# Designing a minibinder against gibberellin regulated protein

The binder covered a largely helical surface of its target, gibberellin regulated protein from Mesangiospermae, where aromatic and aliphatic side chains lay among lysines, asparagines and adjoining loops.

Target sequence: MLSEKAKELENPSGPIHKEGGEGSLTIGQCPAACNVRCSATSHKKPCLFYCNYCCNKCLCVPSGTYGHKEECPCYNNWKTQEGGPKCP

Starting minibinder, 89 residues: NEEKLKEMRKFAREFAENNVEFFEEELPEEIEKAKSEEELEEIFASYLAEVAKEWVGKSDEEEARMHKLMAKFLAELMLARKAARRAAQ

Co-folded model of the target and the binder:
Amino acid sequence: MLSEKAKELENPSGPIHKEGGEGSLTIGQCPAACNVRCSATSHKKPCLFYCNYCCNKCLCVPSGTYGHKEECPCYNNWKTQEGGPKCP
Amino acid sequence: NEEKLKEMRKFAREFAENNVEFFEEELPEEIEKAKSEEELEEIFASYLAEVAKEWVGKSDEEEARMHKLMAKFLAELMLARKAARRAAQ
């Protein structure tokens, strides 16, 4: 009984050793990463611009087309003057 | 201070270099019609203002300054690229 829950709690499926994440991209890789990030939005122009703007500073783009910004703290923490997220 | 400004210029120049193809795809007719670096700079400044308005609403002072530098370096780079394309024809 105890062993299955203990194994589940000890499962190391979460870290951080992954190839992606903060600082994982070169600046030259940002356009391709942002094309993927912005592939689902109807606001493609601003999405691509701000994604590349943020990527050129942070060298990281969150996976998928939305969310997952915890993968890229620099990207996630960049806010507009009004406090909303700057980076898509 | 002078070091901060130097860093902003470096960032804006590298951004222009790494994203120039995006702007060529977004603004092909405007870039082709432009006759001067000043016209190109106005084209890019207008584009950046449009995307900023849609996304952030109002740029803070640092972003506004960065966008001006980006427009300047994009214009310089694009003028050179236009000339290079004509020389290759």
């Amino acid at each position: 009984m105890l062993s299955e829950k203990a194994k589940e709690l000890e499962n190391p499926s979460g870290p951080i050793h992954k190839e992606g994440g903060e600082g994982s991209l070169t600046i030259g890789q940002c356009p391709a990463a942002c094309n993927v990030r912005c592939s689902a939005t109807s606001h493609k122009k601003p999405c691509l611009f701000y994604c590349n703007y943020c990527c050129n500073k942070c060298l990281c783009v969150p996976s998928g087309t939305y969310g997952h910004k915890e993968e890229c703290p620099c990207y996630n923490n960049w806010k507009t003057q009004e406090g909303g997220p700057k980076c898509p | 201070n002078e070091e901060k400004l130097k860093e902003m210029r470096k960032f804006a120049r590298e951004f222009a270099e790494n994203n120039v193809e995006f702007f060529e795809e977004e603004l092909p007719e405007e870039i082709e019609k432009a006759k001067s670096e000043e016209e190109l700079e106005e084209i890019f400044a207008s584009y950046l203002a449009e995307v900023a308005k849609e996304w952030v609403g109002k740029s803070d002072e640092e972003e506004a300054r960065m966008h001006k530098l980006m427009a300047k370096f994009l214009a310089e780079l694009m003028l050179a690229r236009k000339a290079a394309r004509r020389a290759a024809q």

All structures and effects described here came from computation, and none was measured. Each trial edited the best design so far, called the parent. Edits always refer to the binder, and target residues are labelled as such.

## Trial 1: F15I, F22Y, V51I

Binder F15 lay against target F49, N52, Y53 and N56, binder F22 against target L48, and binder V51 against target K45, P46 and F49. With F15I, F22Y and V51I in place, binding was expected to decrease relative to the parent.

I15 lost target F49 and N52, I51 lost target K45, and Y22 kept target L48. The reduced packing probably outweighed a new salt bridge from binder E26 to target K45.

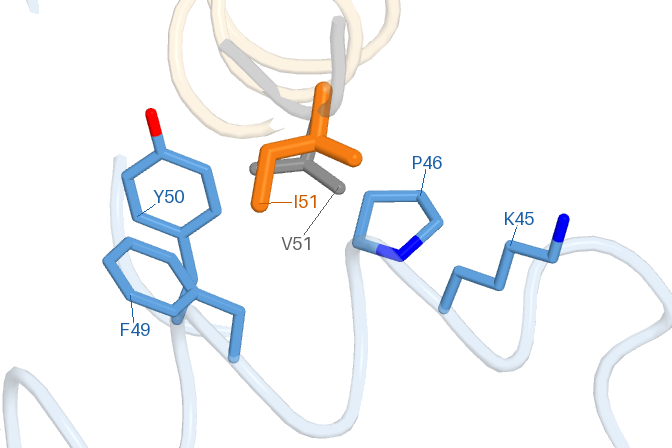
V51I beside target K45, P46, F49 and Y50, with the old side chain gray, the new one orange and target residues blue. Throughout, dashed lines are the polar contacts of just the one model drawn; some don't hold up in repeat predictions, and the text doesn't count them.

## Trial 2: N18V, A52L

N18V replaced an asparagine resting on target I27, and A52L an alanine grazing target Y50. In predicted binding, the advantage went to the parent by a wide margin.

V18 reached target I27 and P31, but L52 still only grazed target Y50, and binder V56 lost target T80. Leucine may have been too bulky for position 52, displacing its neighbours.

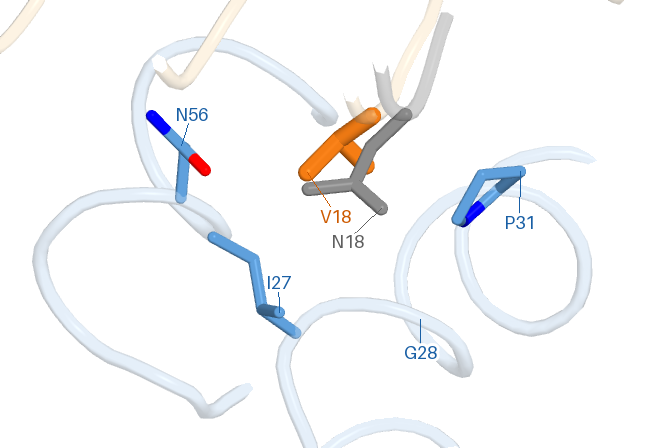
N18V with target I27, G28, P31 and N56.

## Trial 3: F11Y, E54R, H67Q

Binder F11 covered target Y53, N56 and K57, binder E54 hydrogen-bonded to target H43, and binder H67 touched target F49. Introduced together, F11Y, E54R and H67Q gave a predicted affinity that was severely compromised.

The variant could not be placed reliably on the target, so no contacts explained the result. Reversing the charge beside target H43 was one possible cause.

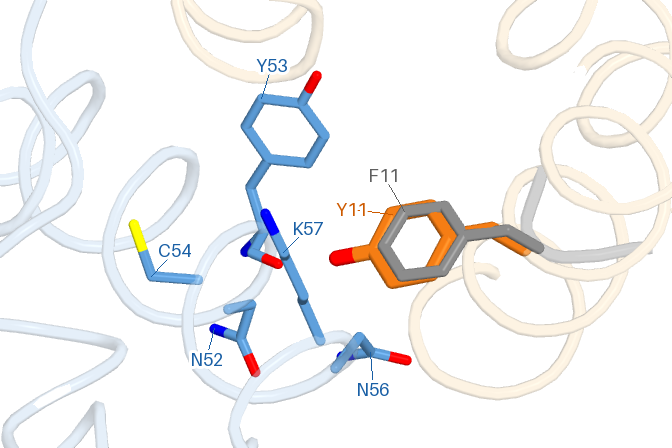
F11Y laid onto the parent's pose, near target Y53, N56 and K57.

## Trial 4: E14I, M70A

Binder E14 brushed target N56, while M70, in the binder's fourth helix, sat on target F49 and Y53. With E14I and M70A, modelled binding came out far weaker than for the parent.

I14 met target I27, but A70 made no lasting contact. Alanine was probably too short to cover the two aromatic rings.

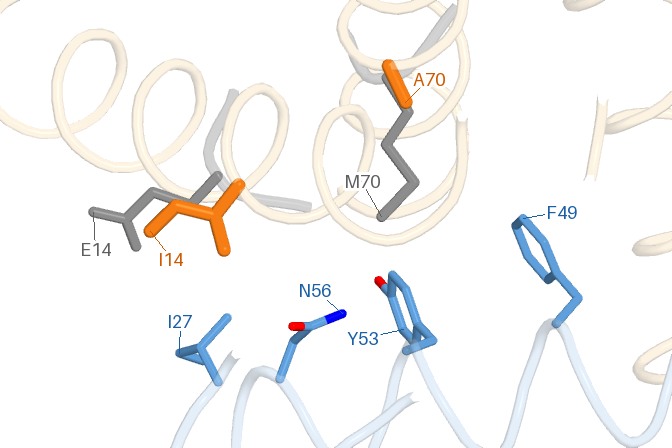
M70A and E14I with target I27, F49, Y53 and N56.

## Trial 5: E14Y, E54D, S59T

Binder E14 skimmed target N56, binder E54 engaged target H43 and P46, and the binder's loop residue S59 had no stable partner. Per the model, binding after E14Y, E54D and S59T moved neither up nor down appreciably, and the parent was kept.

Y14 lay against target I27 and N56, and T59 stayed clear. D54 preserved both contacts, suggesting that either acid could accept the hydrogen bond from target H43.

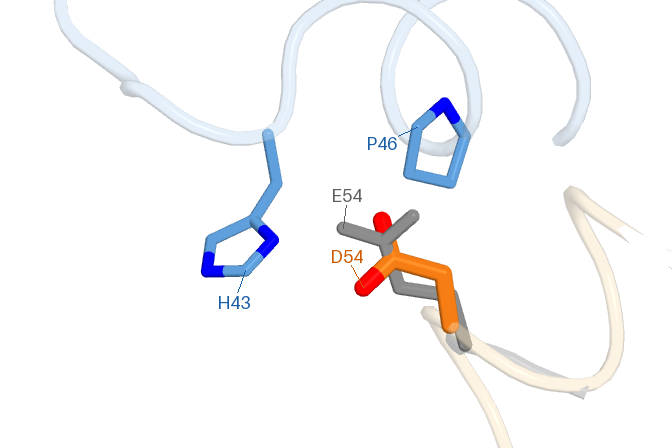
E54D with target H43 and P46.

## Trial 6: K10R, V51L

K10R changed a residue without steady target contact, and V51L one that touched target K45, P46 and F49. The pair left predicted affinity about as it was and was not carried forward.

R10 remained free, and L51 kept all three partners. Binder E26 bridged to target K45 and binder W55 reached target H43, apparently with little net benefit.

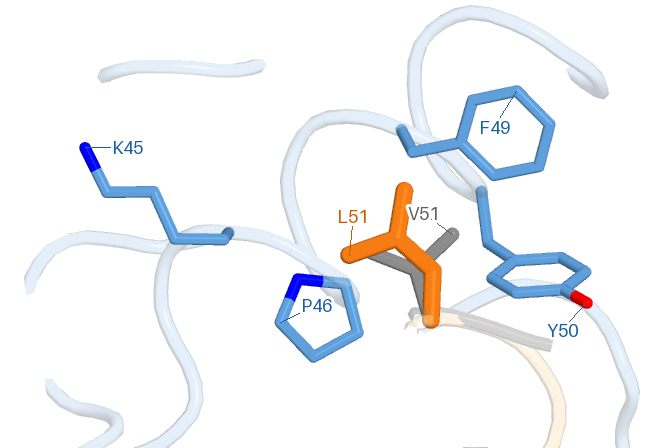
V51L with target K45, P46, F49 and Y50.

## Trial 7: F15Y, V56A

Binder F15 spanned target F49, N52, Y53 and N56, and binder V56 touched target T80. Once F15Y and V56A were made, binding was expected to fall below the parent's.

A56 still reached target T80, whereas Y15 retained only target F49. The added hydroxyl may have kept the ring from settling where phenylalanine had.

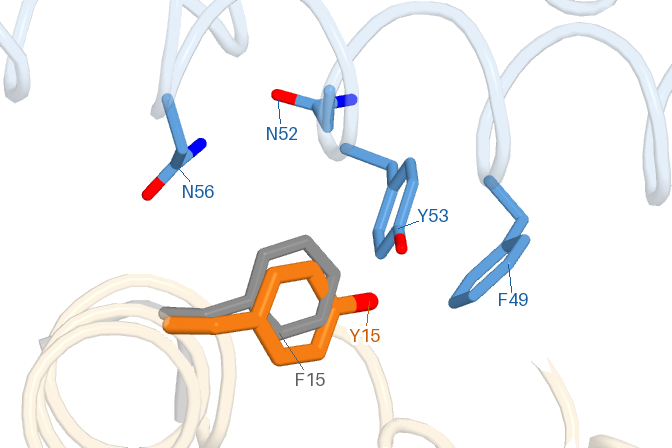
F15Y with target F49, N52, Y53 and N56.

## Trial 8: F11E, E14D, F15L

F11E, E14D and F15L altered the binder's first helix, where the two rings together covered target F49, N52, Y53, N56 and K57, and the glutamate grazed target N56. The predicted binding comparison strongly favored the parent.

E11 formed a salt bridge with target K57, D14 lost touch, and L15 held only target Y53. One ion pair probably could not replace so much aromatic packing.

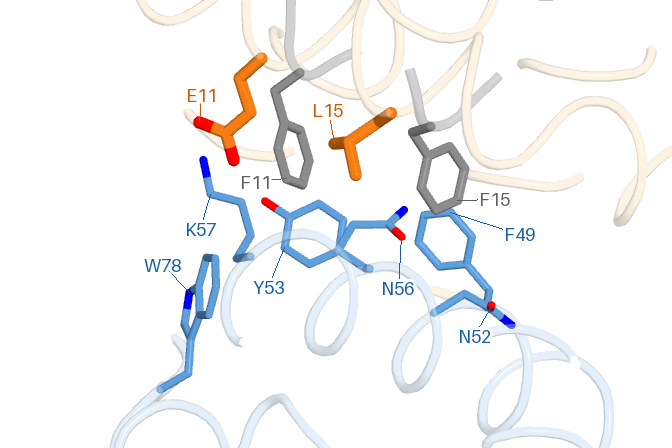
F15L and F11E with target F49, N52, Y53, N56 and K57.

## Trial 9: N19F, V51F, E63S

Binder N19 lightly touched target N52 and N56, and binder V51 met target K45, P46 and F49. Binder E63 hydrogen-bonded to target Y50 and paired with target K86. N19F, V51F and E63S gave a computed affinity that was greatly reduced.

No dependable binding arrangement emerged, leaving the cause open. Crowding by two new rings and loss of the acid were both plausible.

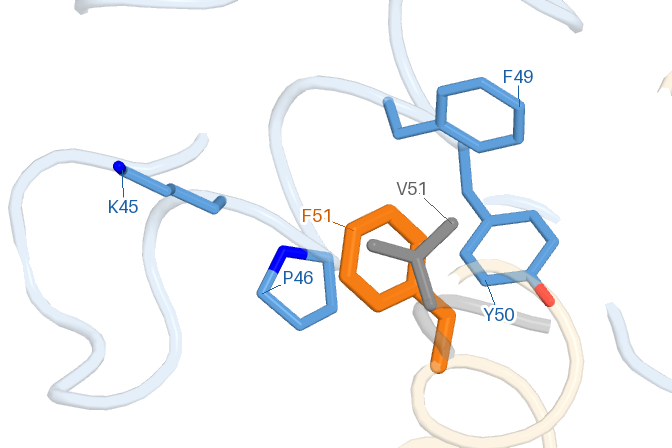
V51F with target K45, P46, F49 and Y50.

## Trial 10: E14I, L48I, V51L

Binder E14 just reached target N56, binder L48 rested on target F49, and binder V51 on target K45, P46 and F49. With E14I, L48I and V51L, predicted binding came out stronger, and this variant became the parent.

I14 brushed target I27 and N56, while I48 and L51 kept their partners. As in trial 6, binder E26 bridged to target K45 and binder W55 met target H43. Since that trial tied, the gain may have required one or both isoleucines, though the contacts did not show why.

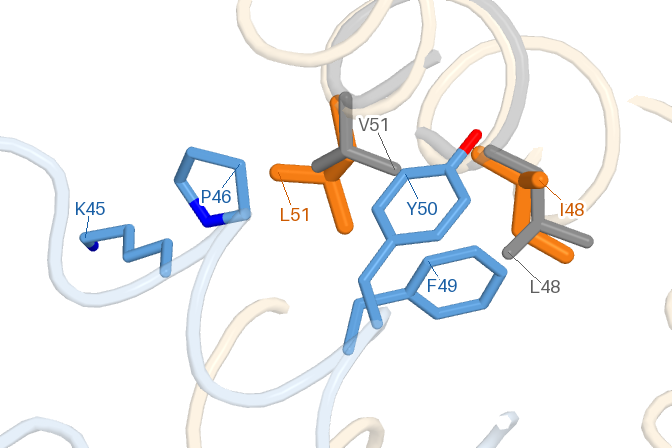
V51L and L48I with target K45, P46, F49 and Y50.

## Trial 11: F22M, A52I

In the new parent, F22 leaned on target L48 and binder A52 sat against target Y50. Per the model, binding after F22M and A52I moved sharply downward.

M22 kept its partner, but I52 only skimmed target Y50, and binder V56 and E63 stopped packing against that ring. As in trial 2, a larger residue at position 52 may have pushed the surfaces apart.

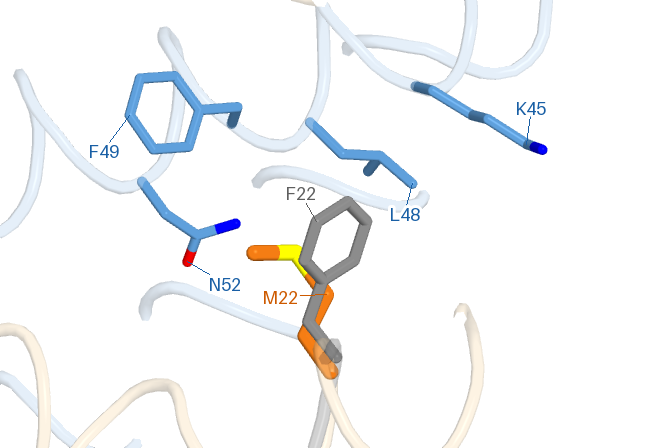
F22M with target K45, L48, F49 and N52.

## Trial 12: E26D, Y47M, H67I

Binder E26 formed a salt bridge with target K45, binder Y47 grazed that lysine, and binder H67 touched target F49. E26D, Y47M and H67I left predicted affinity essentially unchanged, so the parent stayed.

D26 preserved the salt bridge, while M47 and I67 had no persistent contacts. The tyrosine and histidine contacts therefore seemed dispensable.

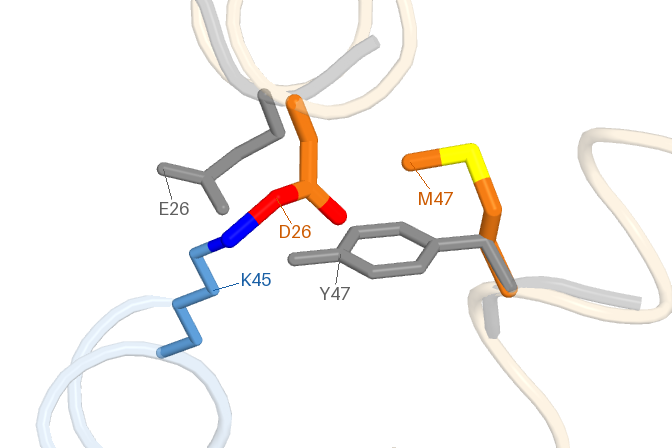
E26D and Y47M with target K45.

## Trial 13: F11S, N19T, A52L

Binder F11 lay across target Y53, N56 and K57. Binder N19 touched target N52 and hydrogen-bonded to target N56, and binder A52 met target Y50. With F11S, N19T and A52L, binding was expected to decrease greatly.

S11 fell out of contact, T19 and L52 made only glancing contacts, and binder E63 lost its hydrogen bond to target Y50. Both the missing ring and bulk at position 52 may have contributed.

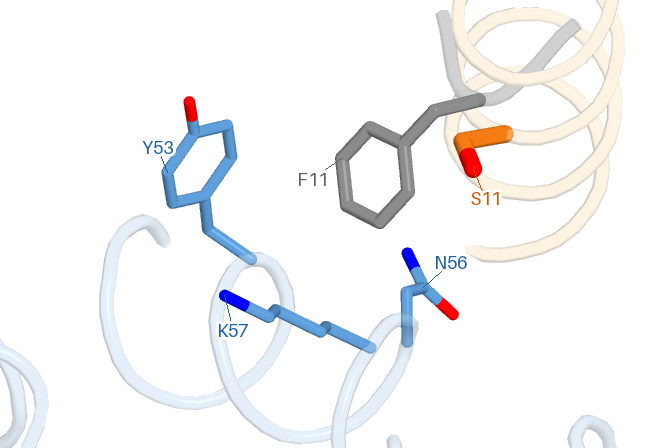
F11S with target Y53, N56 and K57.

## Trial 14: N18Y, M70I

N18Y replaced the asparagine on target I27, and M70I the methionine on target F49 and Y53. In predicted binding, the advantage went to the variant, which became the parent.

Y18 covered target I27 and G28, and binder I14 settled against target I27. I70 kept target Y53, unlike the alanine of trial 4. The tyrosine's broad ring plausibly buried more surface, although neither edit was tested alone.

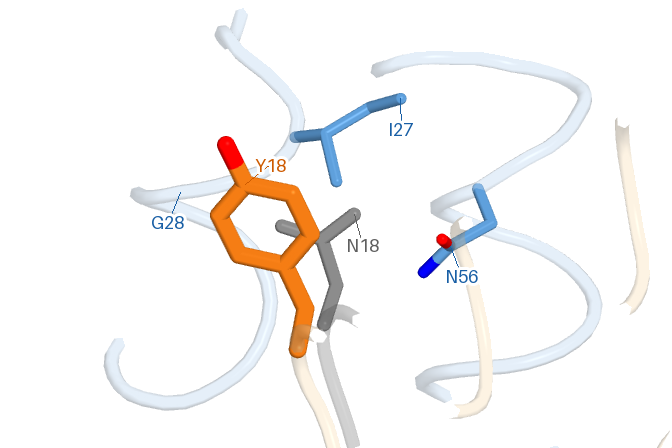
N18Y with target I27, G28 and N56.

## Trial 15: F11D, V56E, E63D

Binder F11 covered target Y53, N56 and K57, binder V56 touched target Y50 and T80, and binder E63 bonded to target Y50 and K86. F11D, V56E and E63D gave a modelled affinity that was roughly conserved, and they were not adopted.

D11 made only a backbone hydrogen bond to target N56. E56 took over the hydrogen bond to target Y50, D63 formed one to target Y53, and both acids paired with target K86. These polar gains may have offset the lost ring.

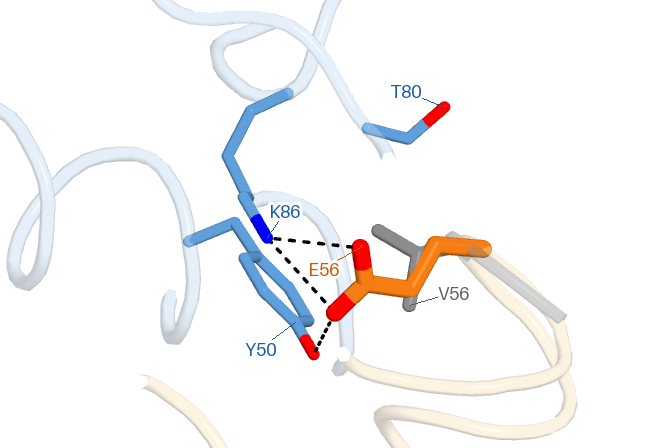
V56E with target Y50, T80 and K86.

## Trial 16: F15E, E63N

Binder F15 sat among target F49, N52, Y53 and N56, while binder E63 linked target Y50 and K86. With F15E and E63N, computed binding came out much weaker than for the parent.

The variant's position on the target was too uncertain to assign contacts. Burying a charge among aromatic rings would likely be costly, and asparagine could not supply the salt bridge.

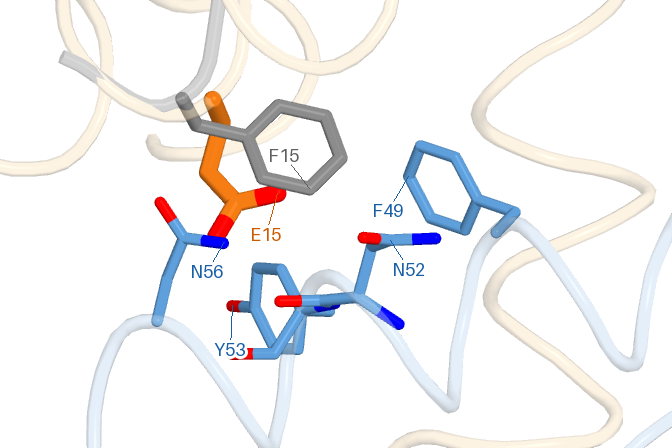
F15E laid onto the parent's pose, with target F49, N52, Y53 and N56.

## Trial 17: F11H, I14L, N19Q

Binder F11 contacted target Y53, N56 and K57, binder I14 met target I27, and binder N19 touched target N52. Per the model, binding after F11H, I14L and N19Q moved downward.

H11 made just a backbone hydrogen bond to target N56. L14 kept its partner, and Q19 added a hydrogen bond to target N52. Lost phenylalanine packing was the likeliest cost, perhaps less well compensated than in trial 15.

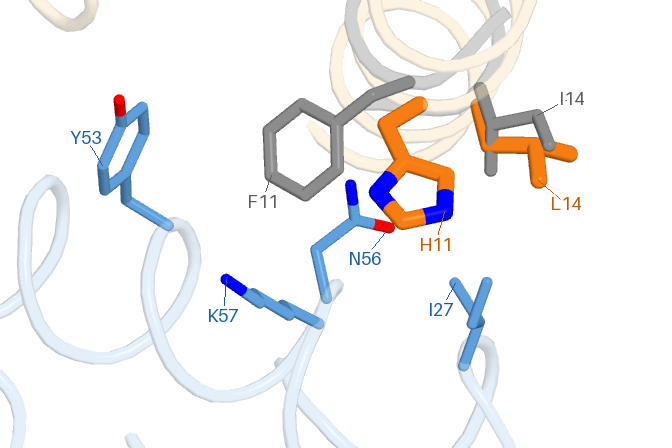
F11H and I14L with target I27, Y53, N56 and K57.

## Trial 18: F22Y, E26Q, L51K

Binder F22 rested on target K45 and L48, binder E26 paired with target K45, and binder L51 touched target K45, P46 and F49. F22Y, E26Q and L51K weakened predicted affinity.

Y22 hydrogen-bonded to the backbone of target K45, but Q26 lost the salt bridge and K51 lost target F49. Removing an acid while adding a positive charge probably suited the neighbouring target lysine poorly.

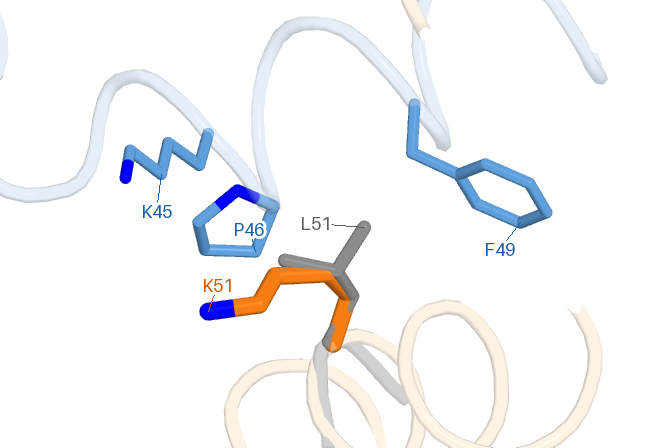
L51K with target K45, P46 and F49.

## The final design and what the target wants

The best design came from trial 14 and carried E14I, N18Y, L48I, V51L and M70I. Its predicted binding was far better than the start's, with a confidently modelled interface.

Final sequence: NEEKLKEMRKFARIFAEYNVEFFEEELPEEIEKAKSEEELEEIFASYIAELAKEWVGKSDEEEARMHKLIAKFLAELMLARKAARRAAQ

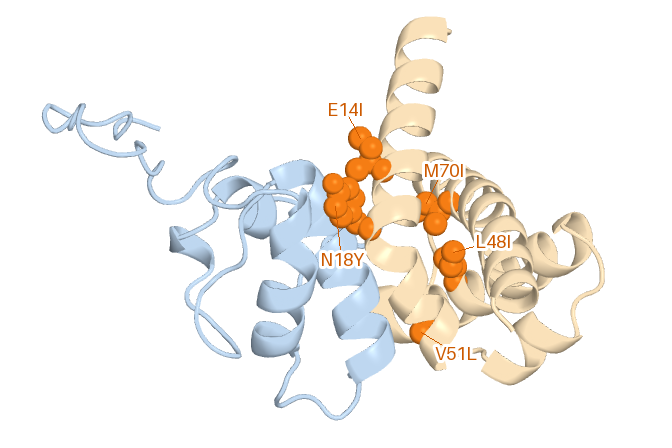
The final complex, with the target pale blue, the binder pale orange and side chains that differ from the start as orange spheres.

Because edits always came in groups, preferences at single positions remained inferences. The predictions favored hydrophobic cover over target F49 and Y53, supplied by binder F11, F15, F23, I48, L51, M66 and I70. They also favored binder I14 and Y18 over target I27, and phenylalanine at binder position 22 against target L48. Binder W55, never edited, spanned target H43, P46, C47, Y50 and P88.

Around this core, the predictions favored acids at binder positions 26, 54 and 63, facing target K45, H43 and K86 respectively. Aspartate at each appeared in a variant that tied with its parent.

They argued against replacing binder F15, enlarging binder A52 beside target Y50, trimming position 70 to alanine, removing those acids, or putting phenylalanine or lysine at position 51. Losing binder F11 was tolerated only alongside new polar contacts to target Y50, Y53 and K86.